Substitutions in an antibody Fv against a Streptomyces DUF7848 domain-containing protein

Target, the DUF7848 domain-containing protein: MTRRVFRYVPYVIAQDPTAAPEYTSRCVSGDETDCGAESGARSDPADVEEWQRRHTQDTRHTRYRRTFADYAVLNPVEER

Starting Fv, with heavy (HC) and light (LC) chains each numbered sequentially: VH: EVQLQQSGAELVKAGASVKLSCPASGLSITTGSLHWVKQRPEQGLEWIGRILPLHNFTKFDPKFQGKATITADTSSNTAYLQLSSLTSEDTAVYYCARRATFYKTYWGQGTTLTVSS VL: DIQMTQSSSSFSVSLGDRVTITCKATEDIDDYLAWYQQKPGSAPRLLISGADYLQTGVPSRFSGSGSGKDYTLSITSLQTEDVATYYCQQYENGDWTFGGGTKLEIK

All structures and binding outcomes here are computed predictions, not measurements.

Trial 1. With HC S33R, in CDR-H1, the Fv is predicted to bind more loosely than the starting design. HC Ser33 hydrogen-bonds to target Asp44. Arginine might seem a natural partner for that carboxylate, but the variant has no reliable pose, perhaps because the site lacks room. The serine stays.

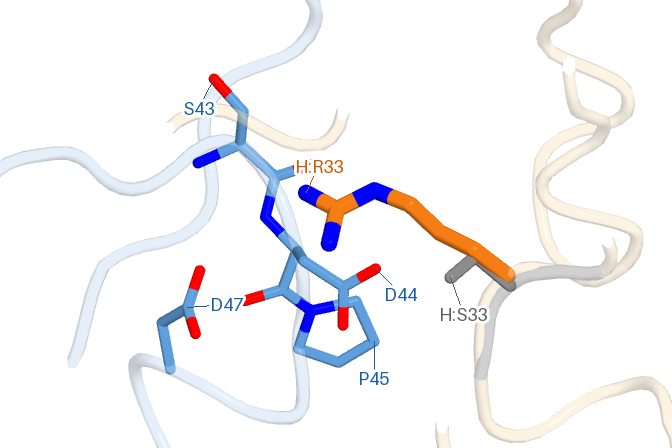
HC S33R overlaid on the earlier pose near target Ser43, Asp44, Pro45 and Asp47, with the old side chain gray, the new one orange and target residues blue. Each close-up shows one of several predicted models, with close polar atoms joined by dashes; some don't hold up in repeat predictions, and the text doesn't count them.

Trial 2. The binder with HC R50I, in CDR-H2, should bind more avidly than the starting design. The arginine hydrogen-bonds to the backbone of target Ser43, whereas isoleucine makes no lasting contact. The pose shifts, however: HC Leu52 moves from target Tyr23 to Ser43, HC His55 meets Pro21, and the HC Ser33 backbone bonds to Asp44. Removing the arginine may permit this better seating. The variant becomes the working design.

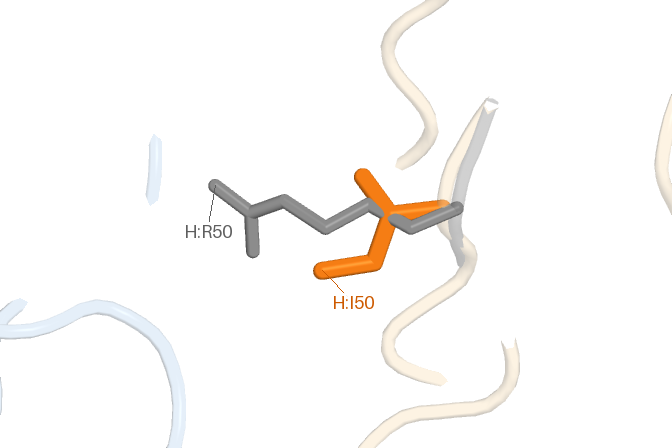
HC R50I with the two binders superimposed and no target residue near enough to draw.

Trial 3. The HC T31R/F102W variant's predicted affinity decreases. HC residue 31 only grazes target Pro45 in either form. In CDR-H3, tryptophan still rests against target Arg53 but lacks the phenylalanine's backbone hydrogen bond to Glu49, and the HC Ser33 backbone bond to Asp44 also goes. The larger ring may displace the loop, though neither substitution is tested alone. Both are dropped.

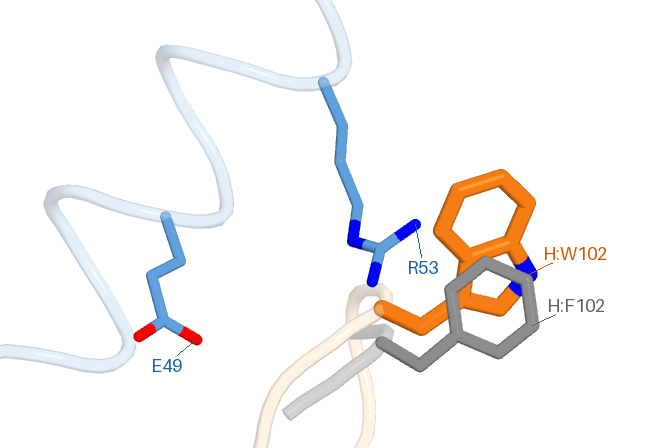
HC F102W beside target Glu49 and Arg53.

Trial 4. Relative to the working design, HC T101Y/Y103F is predicted to favor complex formation. HC Thr101 touches target Glu49, while tyrosine also covers Pro45 and Ala46 at the start of the helix. HC Phe103 keeps the packing against target Glu50 and Arg53 and adds Arg54. Flat rings plausibly suit this surface, since even its charged side chains have hydrocarbon stems to lie against. Both substitutions are carried forward.

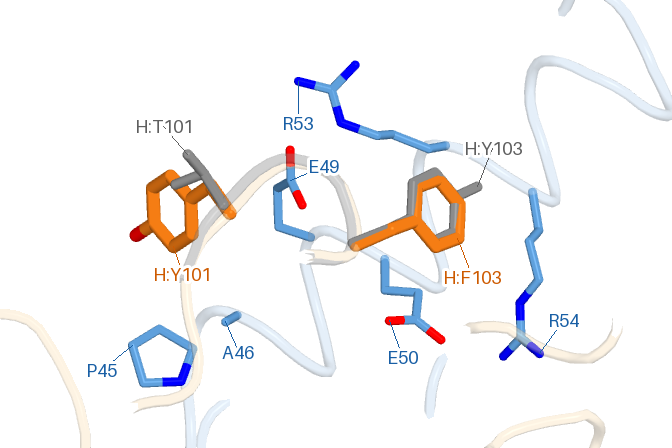
HC T101Y/Y103F along target Pro45, Ala46, Glu49, Glu50, Arg53 and Arg54.

Trial 5. HC T31S/L54G/Y101T/F103T is a heavy loser for predicted binding, and no dependable pose emerges. HC Thr31 and Leu54 only brush the target in the working design, whereas HC Tyr101 and Phe103 cover much of its helix. Replacing those rings with small threonines is the likeliest cause, although the substitutions cannot be separated. None is kept.

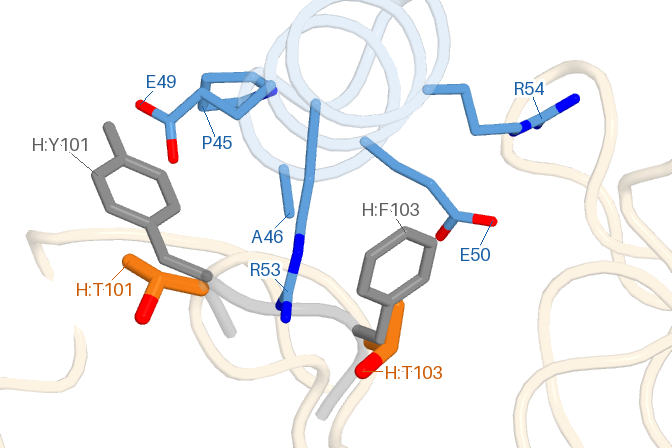
HC Y101T/F103T with target Pro45, Ala46, Glu49, Glu50, Arg53 and Arg54.

Trial 6. HC T31S/F103Y brings essentially no predicted change from the working design, which is retained. HC Ser31 grazes target Pro45 just as threonine does, and HC Tyr103 keeps Glu50 and Arg53 while giving up Arg54. Either ring therefore seems acceptable at HC 103, which suggests that HC Tyr101 supplies most of the gain in trial 4.

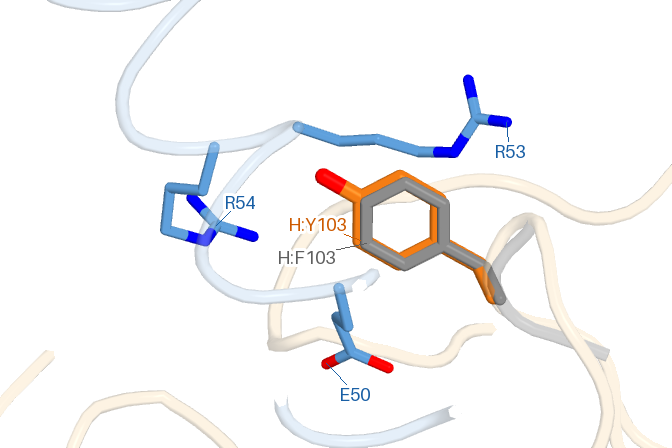
HC F103Y beside target Glu50, Arg53 and Arg54.

Trial 7. With HC I50K/L54Q/H55F/K104T, the Fv is predicted to bind more tightly. HC Lys50 hydrogen-bonds to target Ser43, which isoleucine cannot do through its side chain. HC Phe55 gives up the histidine's bond to target Tyr23 but packs against Asp70 as well as Pro21 and Phe68, a largely nonpolar patch that should suit it. HC Gln54 stays peripheral, and HC 104 has no persistent contact before or after. The credit cannot be divided, and the whole set enters the working design.

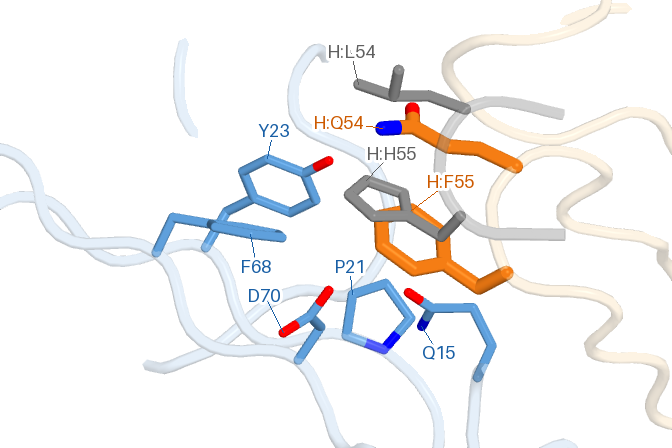
HC L54Q/H55F among target Gln15, Pro21, Tyr23, Phe68 and Asp70.

Trial 8. The binder with HC K50R and LC Y91H/E92D/D95P should bind far less avidly than the working design. In CDR-L3, LC Tyr91 packs against and hydrogen-bonds to target Glu50, whereas histidine bonds to Asp47 instead. LC Asp92 preserves the salt bridge to target Arg42 but not the backbone hydrogen bond. HC Arg50 still reaches target Ser43, and LC 95 remains disengaged. The lost light-chain contacts may explain the decline, and the set is discarded.

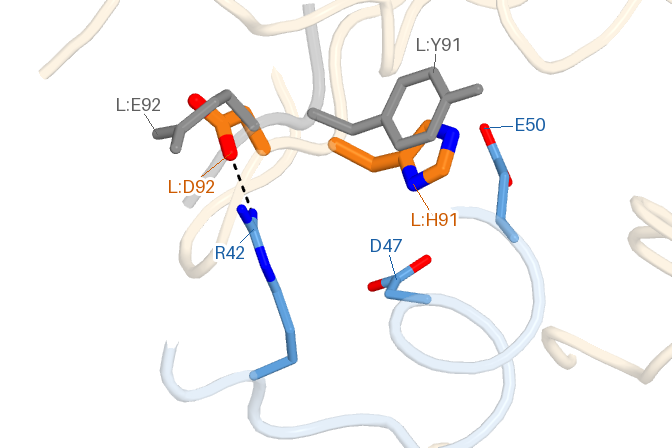
LC Y91H/E92D near target Arg42, Asp47 and Glu50.

Trial 9. Predicted affinity falls sharply with HC A100G and LC Y32L. In CDR-L1, LC Tyr32 lies against target Arg42, Asp47, Glu50 and Arg54, hydrogen-bonding to Arg42 and the Asp47 backbone. Leucine, with neither ring nor hydroxyl, retains only the Glu50 packing. HC 100 scarcely meets target Ala46 either way, so the tyrosine is the likelier cause, though glycine could also loosen CDR-H3. Neither substitution is adopted.

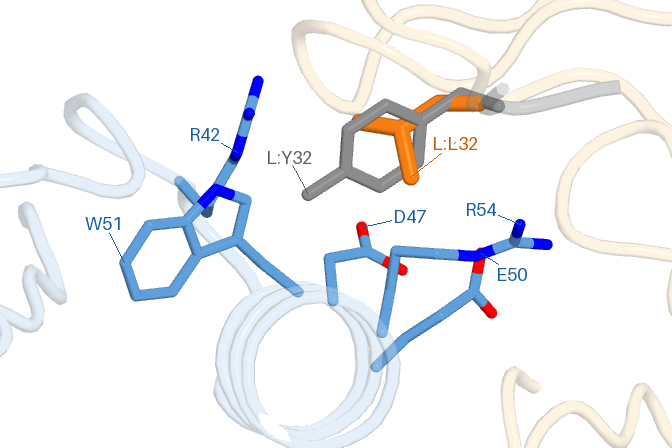
LC Y32L among target Arg42, Asp47, Glu50, Trp51 and Arg54.

Trial 10. Relative to the working design, HC R99N/Y101L is expected to strongly disfavor complex formation. HC Arg99 forms salt bridges with target Asp47 and Glu50 and packs on Asp44 and Ala46. Short, neutral asparagine offers only a hydrogen bond to Asp44. HC Leu101 skims target Glu49 and leaves Pro45 and Ala46 uncovered. Lost charge pairing and lost surface may both contribute, and the pair is dropped.

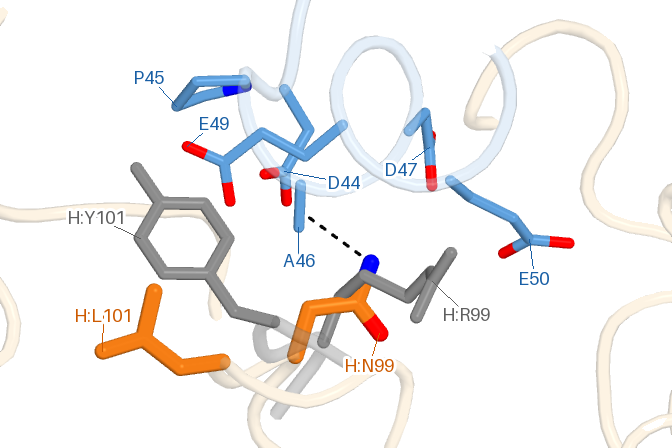
HC R99N/Y101L facing target Asp44, Pro45, Ala46, Asp47, Glu49 and Glu50.

Trial 11. HC N56S/Y101R/F102V/F103I loses by a wide margin in predicted binding. HC Arg101 gains a salt bridge to target Glu49 but leaves Pro45. HC Val102 loses the contacts with target Glu49 and Arg53, HC Ile103 misses Arg54, and HC 56 remains marginal. A new charge pair apparently cannot make up for stripping CDR-H3 of its rings. The working design stands.

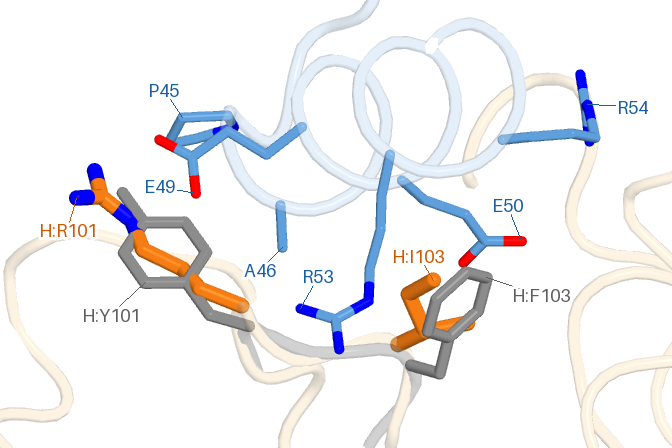
HC Y101R/F103I along target Pro45, Ala46, Glu49, Glu50, Arg53 and Arg54.

Trial 12. HC K50F/N56Y/A100I with LC Y32Q is a large predicted regression. HC Phe50 forfeits the hydrogen bond to target Ser43, HC Tyr56 gains packing on Gln15, and HC Ile100 still only brushes Ala46. LC Gln32 keeps a hydrogen bond to target Arg42 but none of the tyrosine's packing. Together with trial 9, this suggests that the site needs both a ring and a polar tip, though other substitutions accompany each test. Nothing is carried forward.

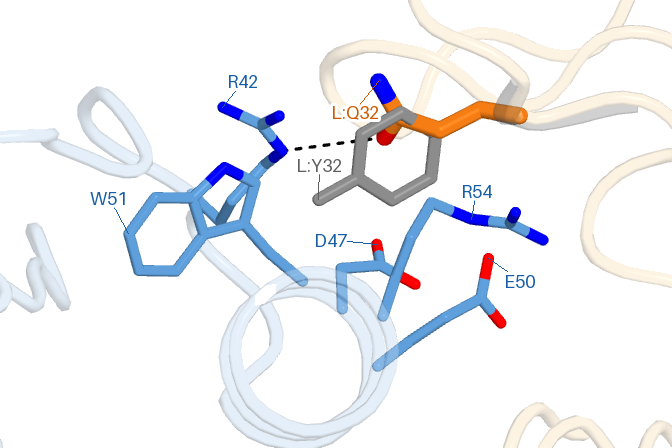
LC Y32Q among target Arg42, Asp47, Glu50, Trp51 and Arg54.

Trial 13. With LC Y91F alone, the Fv is predicted to bind much more loosely. Phenylalanine still packs on target Glu50 and adds Asp47, but cannot hydrogen-bond to the carboxylate. HC Tyr101, Phe102 and Phe103 also lose some of their packing on the helix. Only a hydroxyl has been removed, so its bond to Glu50 probably helps position the wider interface. The tyrosine stays.

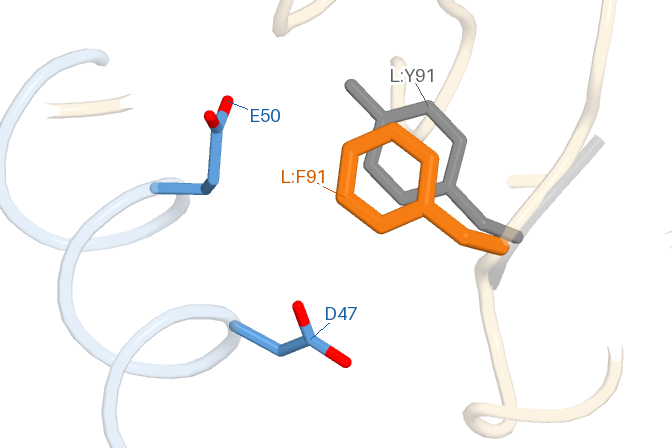
LC Y91F beside target Asp47 and Glu50.

Trial 14. The binder with HC L52N/F55Y/N56S and LC G50E should bind far less avidly, and it has no trustworthy pose. In the working design, HC Leu52 and Phe55 both rest on target Pro21, where added polarity may be unwelcome. LC Gly50 lies near target Glu50, so a glutamate could bring crowding or repulsion. These explanations remain conjecture, and the set is discarded.

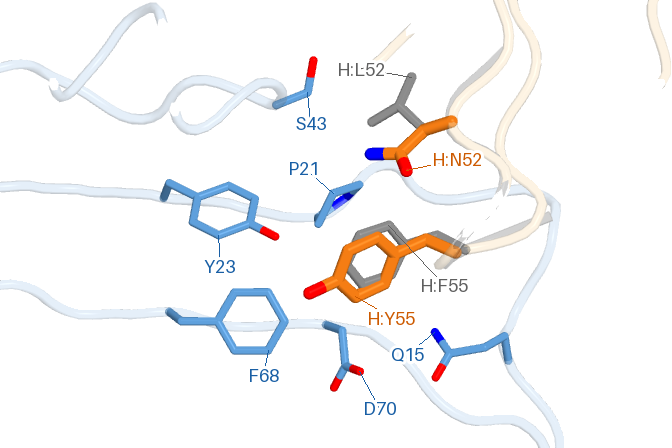
HC L52N/F55Y overlaid on the earlier pose near target Gln15, Pro21, Tyr23, Ser43, Phe68 and Asp70.

Trial 15. The HC S33Y/K50R/Y101T/F103Y variant's predicted affinity drops steeply. HC Tyr33 packs on target Ser43 and Asp44 and bonds to the Ser43 backbone, but loses the serine's hydrogen bonds to Asp44. HC Arg50 lets go of target Ser43, and HC Thr101 keeps only Glu49. Since HC F103Y appears tolerated in trial 6, the other substitutions are the likelier causes. None is kept.

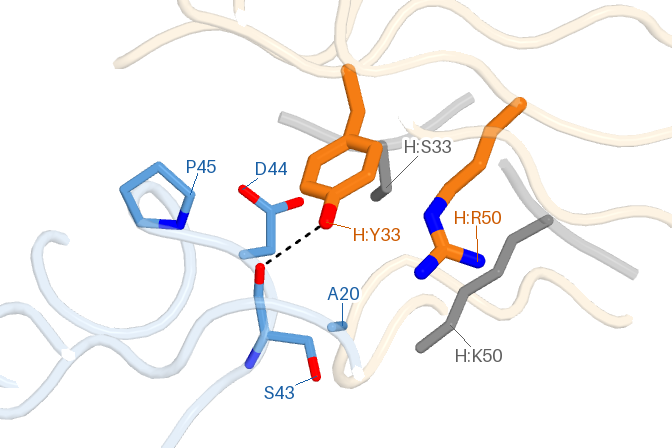
HC S33Y/K50R near target Ala20, Ser43, Asp44 and Pro45.

The best design overall comes from trial 7. It carries HC R50K/L54Q/H55F/T101Y/Y103F/K104T, has a confidently modelled interface, and is predicted to bind far better than the starting Fv.

Final sequence: VH: EVQLQQSGAELVKAGASVKLSCPASGLSITTGSLHWVKQRPEQGLEWIGKILPQFNFTKFDPKFQGKATITADTSSNTAYLQLSSLTSEDTAVYYCARRAYFFTTYWGQGTTLTVSS VL: DIQMTQSSSSFSVSLGDRVTITCKATEDIDDYLAWYQQKPGSAPRLLISGADYLQTGVPSRFSGSGSGKDYTLSITSLQTEDVATYYCQQYENGDWTFGGGTKLEIK

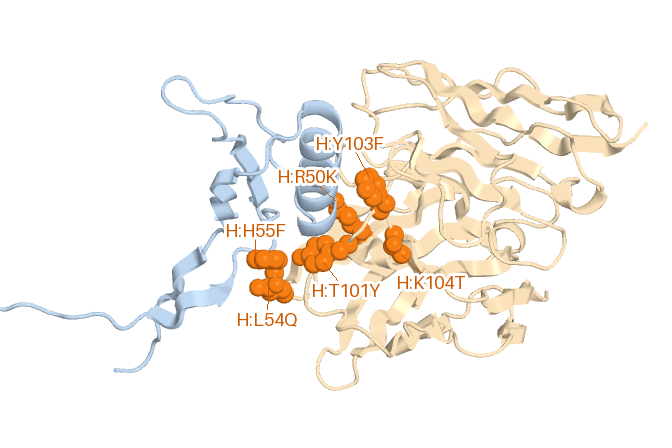
The final complex, with the target pale blue, the binder pale orange and side chains that differ from the start as orange spheres.

Against this target, the predictions favor aromatic cover for the helix from Pro45 to Arg54: tyrosine at HC 101, phenylalanine at HC 102, and either residue at HC 103. The target's acidic residues favor well-placed polar partners, namely HC Arg99 for Asp47 and Glu50, a small HC Ser33 for Asp44, and the LC Tyr91 hydroxyl for Glu50, the last supported by a single substitution. LC Tyr32 and Glu92 hold target Arg42, and HC Lys50 reaches Ser43. Nonpolar HC Leu52 and Phe55 suit the patch around target Pro21, with HC Phe57 on the adjoining loop.

The predictions argue against bulk at HC 33, arginine at HC 50, and removal of the LC Tyr91 hydroxyl. Though the evidence comes from combined substitutions, they also disfavor losing the charge at HC 99 or the rings at LC 32 and HC 101 to 103.